Q: What is the target?

A: CasB, a putative CRISPR Cascade complex protein from Anaerococcus, or possibly one domain of it. The site spans helices and neighbouring loops.

Q: The target sequence is: MNKETNVYKTSKHILTYLENTKKESSTKAILAQLRNSINKDLGENIESLAFIFSMIPEDKLGTGKNLNYYEQTILTTLQLYAIYQQGVDRSVIYRNEDFPYKSLGQSLRSLRNPEDKSANKSVDLRFNSLISSPNYRMLEYRLRQIIKLLKAKSEEQVDFFSLSNDLYAYLLGDVNPIRIKWARDYYWNITR

The starting nanobody, numbered sequentially along its chain, is: QVQLQESGGGLVQAGGSLRLSCAASGTTDDIVATGWYRQAPGKEREFVATIKLFGGTKYADSVKGRFTISRDNAKNTVYLQMNSLKPEDTAVYYCAVLKENPGSPGLEFAYWGQGTQVTVSS

Predicted starting complex, target first:
């Protein structure tokens, strides 16, 4: 599978810009607008949309009153980053030259205690609920909740570029490979 | 603005195998699915198999277990491995690619190949 899709490359470009400029007042304002755009109508999110539309390749921009799947993927990815980066000075984006891809399941595994299986019941229920999300709106909600938990309980870096692939796959209806990948990576290498 | 070139068709005896190829060129980085369809003389074009950008596959009931769709991303090529061929598989096989409709949420088939003939003799 080619991991460096068009949506992956755009997410990488935008997030690299945001991370490199995150201390600038203009970038702090963009990140706040992205967090405030959650659960709001498109007309209430003009500043966030203006930023996103300026960064997306022109041939991917929609023409209707609703975002296309590509635009929605970019928006969701940036909102999750804005939540995860808030109040943190360190880099939160996973980057590795030798192992460039890290699934969300791999990152969320850090919430598990391999030495105490009973401590994992709550986080495992949250994870199973996430991968069983019946639609994109519920997936987004559950993603926001579990990444807040990841932020509170770890210093884990997230591969938001690969995550954008998974979100796009979900919108395109290609869900089962993503559910399987996340589950295998989350439950992998449990001590026994 | 994608061009599709099918190949691999031909004449084969029943029980034999063929591998069809669909090579894509041009603007290929926004292809979200590739499918195979076939049309026998006097019949409507029918779905055979599809492979989605992230690996999901679907097959027509008439070909399940005998046909396998796969993709080589480095070559921008999708394959249809056809085993245990039957005379009923005789048709022109068409490759088609699906792109996201950039104007609104949704998918559309945008581009078709010219087709490759598969003939299965008894």
């Amino acid at each position: 599978m080619n991991k460096e899709t068009n949506v992956y490359k755009t997410s990488k470009h935008i997030l690299t810009y945001l991370e490199n400029t995150k201390k600038e007042s203009s970038t702090k304002a963009i990140l706040a607008q992205l967090r405030n755009s959650i659960n709001k109508d498109l007309g209430e999110n003009i500043e966030s949309l203006a930023f996103i539309f300026s960064m997306i390749p022109e041939d991917k921009l929609g023409t209707g009153k609703n975002l296309n799947y590509y635009e929605q993927t970019i928006l969701t990815t940036l909102q999750l980053y804005a939540i995860y980066q808030q109040g943190v000075d360190r880099s939160v984006i996973y980057r590795n030259e030798d192992f460039p891809y890290k699934s969300l399941g791999q990152s969320l595994r850090s919430l598990r205690n391999p030495e105490d299986k009973s401590a994992n019941k709550s986080v495992d229920l949250r994870f199973n609920s996430l991968i069983s999300s019946p639609n994109y709106r519920m997936l987004e909600y559950r993603l926001r909740q579990i990444i807040k938990l990841l932020k509170a309980k770890s210093e884990e870096q997230v591969d938001f570029f690969s995550l954008s692939n998974d979100l796009y796959a979900y919108l395109l209806g290609d869900v089962n490979p993503i559910r399987i990948k996340w589950a295998r990576d989350y439950y992998w290498n449990i001590t026994r | 603005q994608v061009q599709l070139q099918e190949s691999g068709g031909g004449l084969v005896q029943a029980g034999g195998s063929l591998r069809l190829s669909c090579a894509a060129s041009g603007t290929t980085d926004d292809i979200v699915a590739t499918g195979w369809y076939r049309q026998a003389p006097g019949k409507e074009r029918e779905f055979v198999a599809t492979i989605k950008l992230f690996g999901g596959t679907k097959y027509a009931d008439s070909v399940k277990g005998r046909f396998t769709i796969s993709r080589d991303n480095a070559k921008n090529t999708v394959y249809l491995q056809m085993n245990s061929l039957k005379p009923e598989d005789t048709a022109v096989y068409y490759c088609a690619v699906l792109k996201e409709n950039p104007g609104s949420p949704g998918l559309e088939f945008a581009y078709w190949g010219q087709g490759t003939q598969v003939t299965v003799s008894s």

How certain is what follows?

A: All structures and binding effects are computed, not measured. Each step makes substitutions in the template, the best binder so far, and is compared with it.

Q: Consider L107Y in CDR3. Does it raise, lower or preserve binding?

A: It lowers predicted binding. The leucine only grazes target L172, and tyrosine yields no reliable pose. So faint a contact hardly explains the loss.

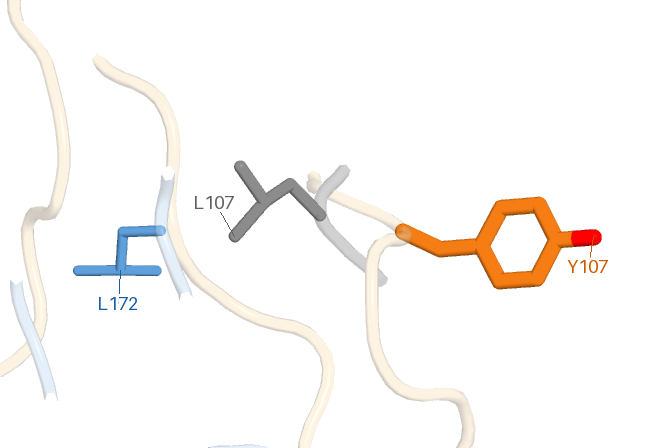
L107Y near target L172, with the old side chain gray, the new one orange and target residues blue. In every panel, a dashed line is a polar contact in that particular model; only those that persist from model to model count as bonds in the text.

Q: True or false: N101T in CDR3 weakens the binder.

A: False; predicted binding barely shifts. Asparagine brushes target N68, while threonine makes no lasting contact. Binder P102 trades its backbone hydrogen bond with target N68 for one with T63, which binder G103 lets go. The template stays.

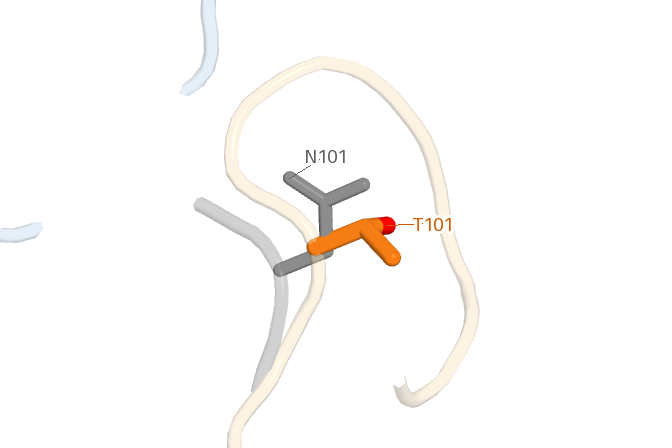
N101T, with no target residue close enough to draw.

Q: If N101T and P105W went in together, would the complex be more or less stable?

A: Less stable, by prediction, with no trustworthy pose. The CDR3 proline rests against target N66, N68 and Y69. Since N101T alone is neutral, bulky tryptophan is the likelier cause.

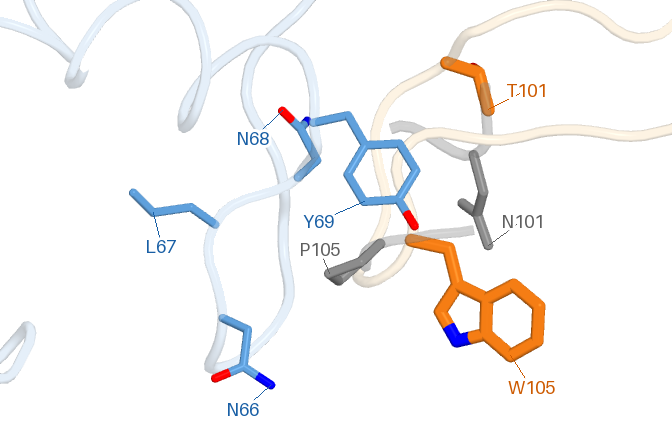
P105W with N101T, near target N66, N68 and Y69.

Q: Is E100W in CDR3 bad news for binding?

A: Yes, predicted binding suffers. The glutamate hydrogen-bonds to target Y168 and the backbone of Y69 and Y70. Tryptophan cannot accept hydrogen bonds as a carboxylate does, which may be why no convincing pose emerges.

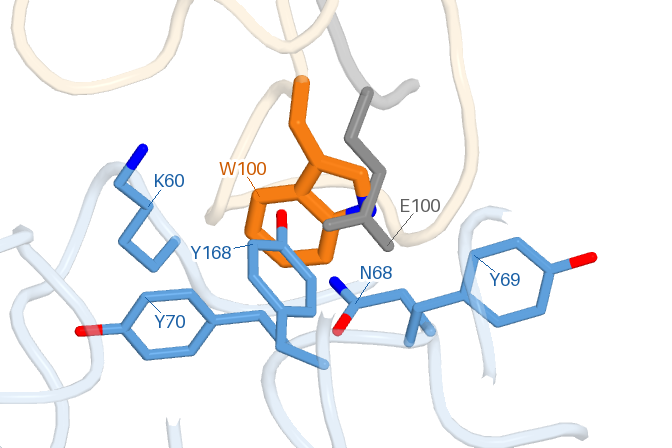
E100W laid onto the earlier design's pose, near target Y69, Y70 and Y168.

Q: Consider K52F in CDR2. What happens to binding?

A: It rises sharply in the prediction, and this becomes the template. Lysine hydrogen-bonds to the backbone of target G173 and lies against D174; phenylalanine keeps only the packing. Binder L53 gains a backbone hydrogen bond to D174 and binder F54 settles against it, though CDR3 loses some contact with target T63 and N68. The ring may seat CDR2 better.

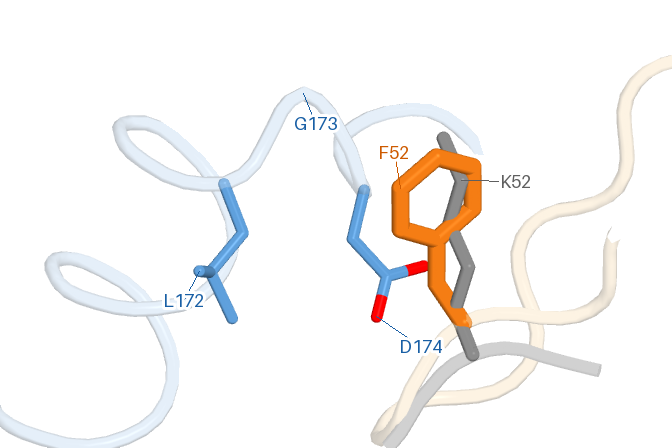
K52F beside target L172, G173 and D174.

Q: True or false: F52R with F54P weakens the binder.

A: True, it is predicted to be far weaker, with no dependable pose. Both CDR2 rings go, including F54, which contacts target T5, N165, Y168, A169 and D174. Proline also lacks a backbone NH to offer D174. The blame cannot be divided.

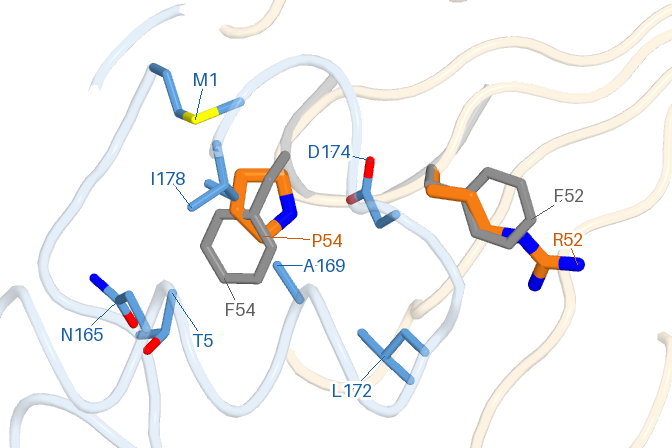
F54P and F52R laid onto the earlier design's pose, near target N165, A169 and D174.

Q: With G56M in CDR2, would the complex be more or less stable?

A: Less stable, as modelled. Methionine keeps glycine's backbone hydrogen bond to target D174 and adds packing against G173, D174 and P177. But binder F54 leaves target Y168, and binder G103 loses its bond to target G64. The added bulk may shift the whole binder.

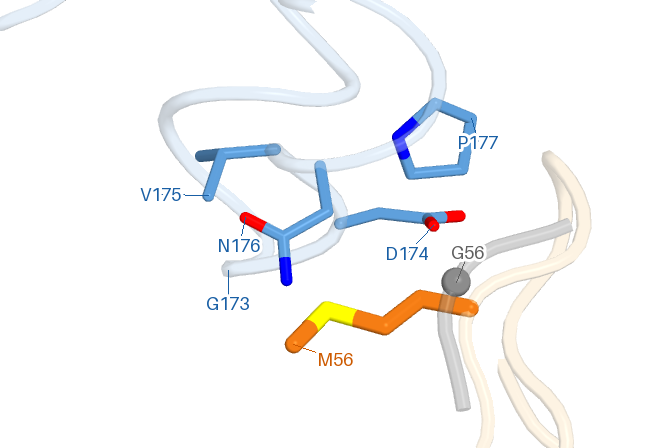
G56M beside target G173, D174 and P177.

Q: Is D30I in CDR1 bad news?

A: Yes, predicted binding falls. Aspartate forms a salt bridge with target K60, which uncharged isoleucine merely skims. Binder D29 gains a backbone bond to K60 but nears the like-charged target D59. Charge pairing seems to matter here.

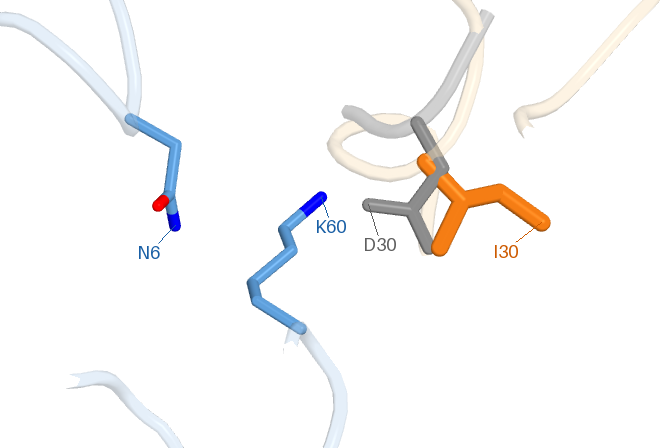
D30I near target N6 and K60.

Q: Consider G103I in CDR3. Does binding rise, fall or hold?

A: It is predicted to fall. Glycine makes a backbone hydrogen bond with target G64, whereas isoleucine hardly reaches T63 and G64. A branched, greasy side chain probably suits this polar loop poorly.

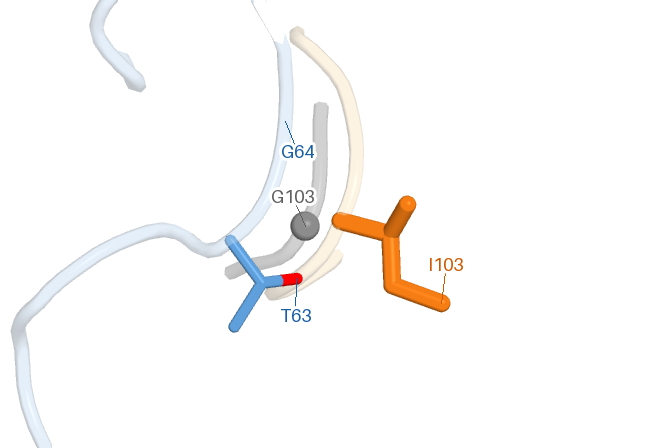
G103I beside target T63 and G64.

Q: True or false: P102N with G103D weakens the binder.

A: False, it is predicted to be stronger, and both carry forward. Asparagine keeps proline's backbone bond to target N68, hydrogen-bonds to the backbone of D59 and leans on K60. Aspartate exchanges glycine's bond to target G64 for hydrogen bonds with T63, backbone included. Neither can be credited alone.

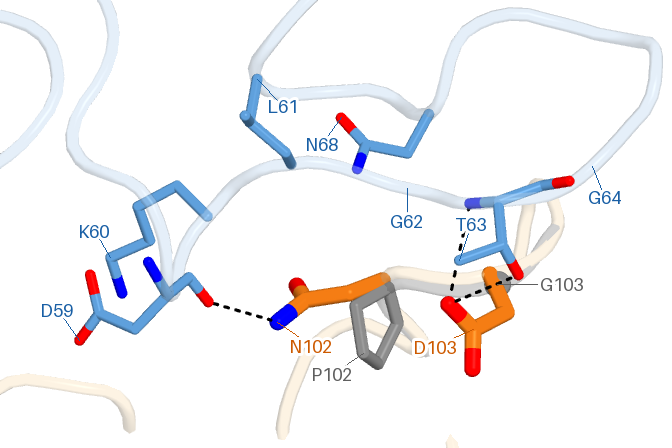
P102N and G103D near target D59, K60, T63 and N68.

Q: If F54K went in, would the complex be more or less stable?

A: Far less stable, by prediction. Phenylalanine nestles among target T5, N165, A169 and D174, and lysine gives no reliable pose. Even with an acidic neighbour, a flexible charged chain apparently cannot replace the ring.

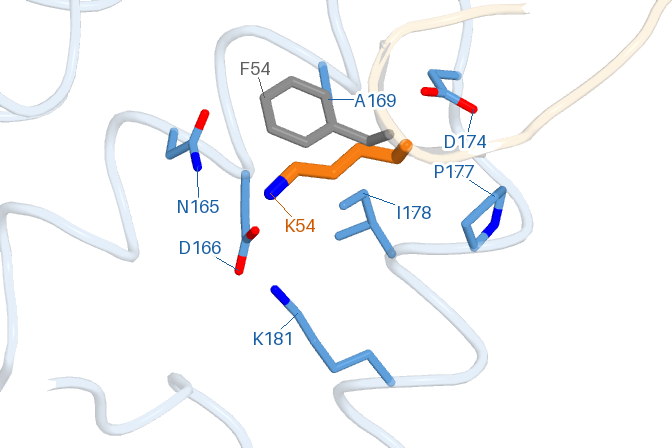
F54K near target N165, A169 and D174.

Q: Is F54S with D103N bad news?

A: Yes, predicted binding drops steeply, and no credible pose remains. Serine is too small to reproduce the ring's packing, while asparagine removes the charge facing target T63. F54K makes the lost ring a suspect, but this pair cannot settle it.

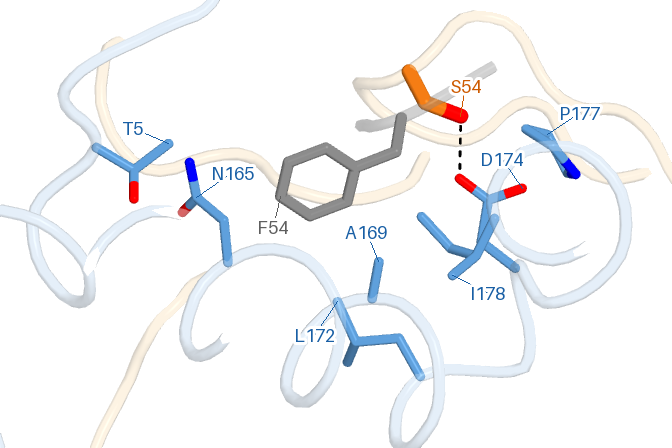
F54S near target T5, N165, A169 and D174.

Q: Consider N102D. What does it do to binding?

A: It greatly lowers predicted binding. Asparagine's contacts with target D59, K60 and N68 vanish, and binder D103 loses its bond to the backbone of target T63. Aspartate has no side-chain NH to donate, and its charge may be repelled by D59.

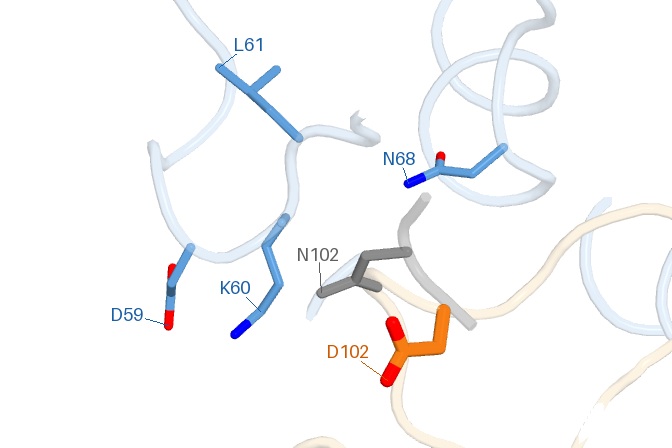
N102D near target D59, K60 and N68.

Q: True or false: N102Y weakens the binder.

A: False, predicted binding strengthens, making this the template. Tyrosine gives up the bond to target D59 but keeps the backbone bond to N68 and spreads across K60, N68 and Y70. That broad, uncharged surface seems to outweigh the lost hydrogen bond.

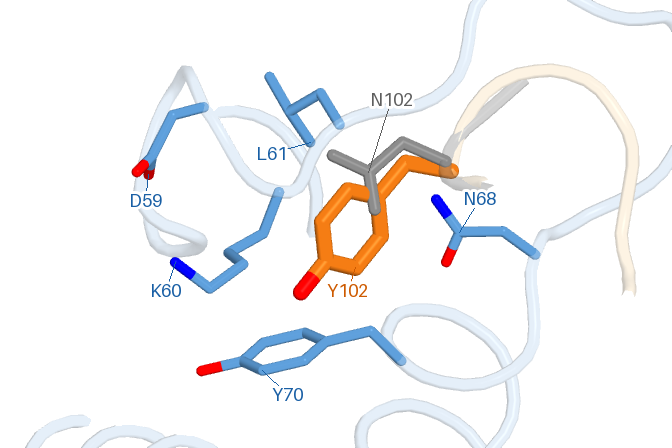
N102Y near target K60, N68 and Y70.

Q: With G55Y and D103Q, would the complex be more or less stable?

A: Less stable, as computed. Glycine 55 in CDR2 lightly touches target D174 and P177; tyrosine instead meets M1, and binder L53 loses its backbone bond to D174. Glutamine still hydrogen-bonds to target T63, as aspartate does. A disturbed CDR2 is plausible, but neither substitution is isolated.

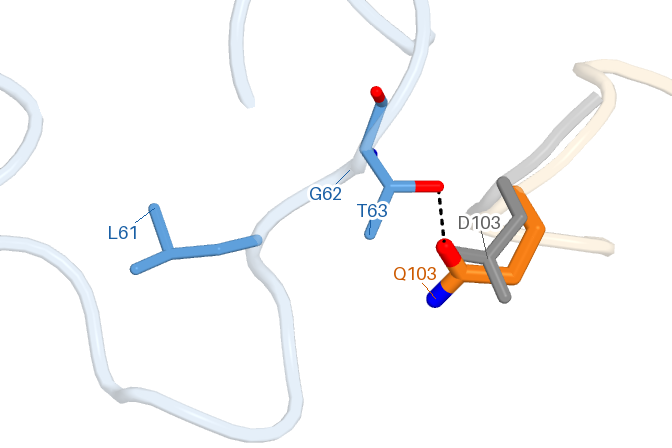
D103Q beside target L61, G62 and T63.

Q: Is G106P in CDR3 bad news?

A: Yes, predicted binding suffers badly. Glycine only grazes target Y69, and proline holds no stable contact. Farther off, binder D30 loses target N6 and K60, and binder L53 loses target D174. Proline's rigid backbone may reshape the loop and tilt the binder.

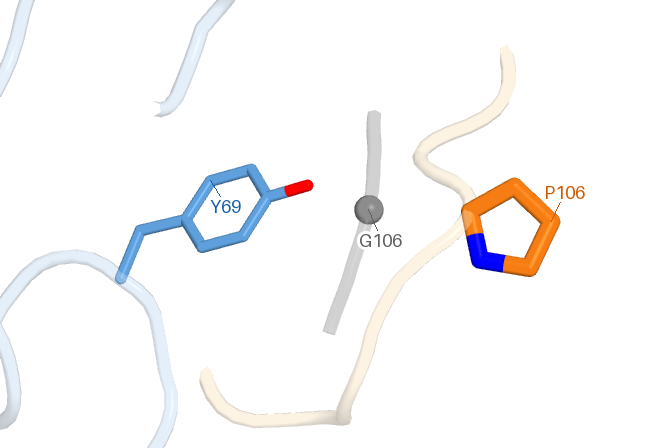
G106P near target Y69.

Q: Consider F54Y. Does it raise, lower or preserve binding?

A: It lowers predicted binding. The ring keeps target N165, A169 and the backbone bond to D174, but moves from M1 and T5 toward P177 and I178 and hydrogen-bonds to D166. Binder D103 and P105 lose packing against target T63 and Y69. The hydroxyl may pull the ring out of its preferred seat.

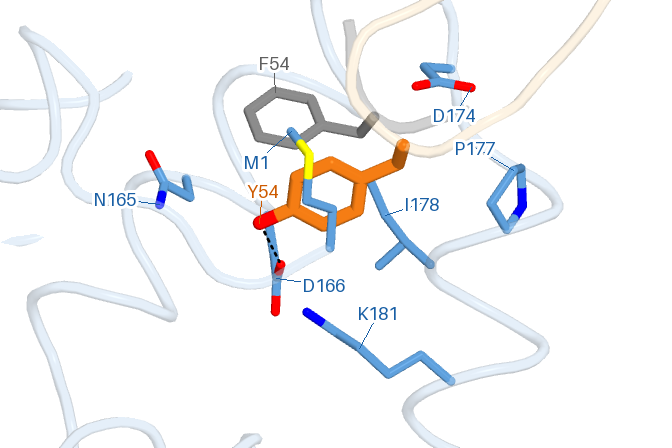
F54Y near target M1, N165, D166, P177 and I178.

Q: Which design is best overall?

A: The one carrying K52F, P102Y and G103D, predicted to bind far better than the start, with a confidently modelled interface.

Its sequence is: QVQLQESGGGLVQAGGSLRLSCAASGTTDDIVATGWYRQAPGKEREFVATIFLFGGTKYADSVKGRFTISRDNAKNTVYLQMNSLKPEDTAVYYCAVLKENYDSPGLEFAYWGQGTQVTVSS

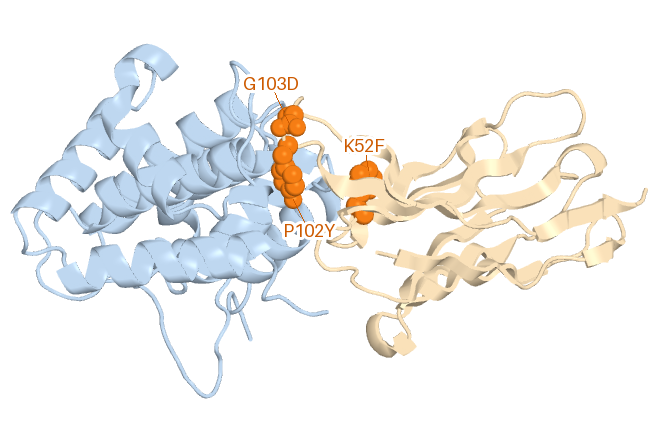
The final complex, with the target pale blue, the binder pale orange and side chains that differ from the start as orange spheres.

Q: What does this target want from a binder?

A: In CDR2, the predictions favor phenylalanine at 52 against target D174 and at 54 against M1, T5, N165 and A169, with the backbone of binder 53, 54 and 56 hydrogen-bonding to D174. In CDR1, they favor aspartate at 30, paired with target K60. In CDR3, they favor glutamate at 100 for target Y69, Y70 and Y168, and tyrosine at 102 across K60, N68 and Y70. Aspartate at 103 suits target T63, though its own contribution is never isolated.

They disfavor replacing binder F54, even with tyrosine, and placing aspartate at 102, isoleucine at 30 or 103, or proline at 106. Extra bulk fares poorly at 56, 100 and 107, and possibly at 55 and 105.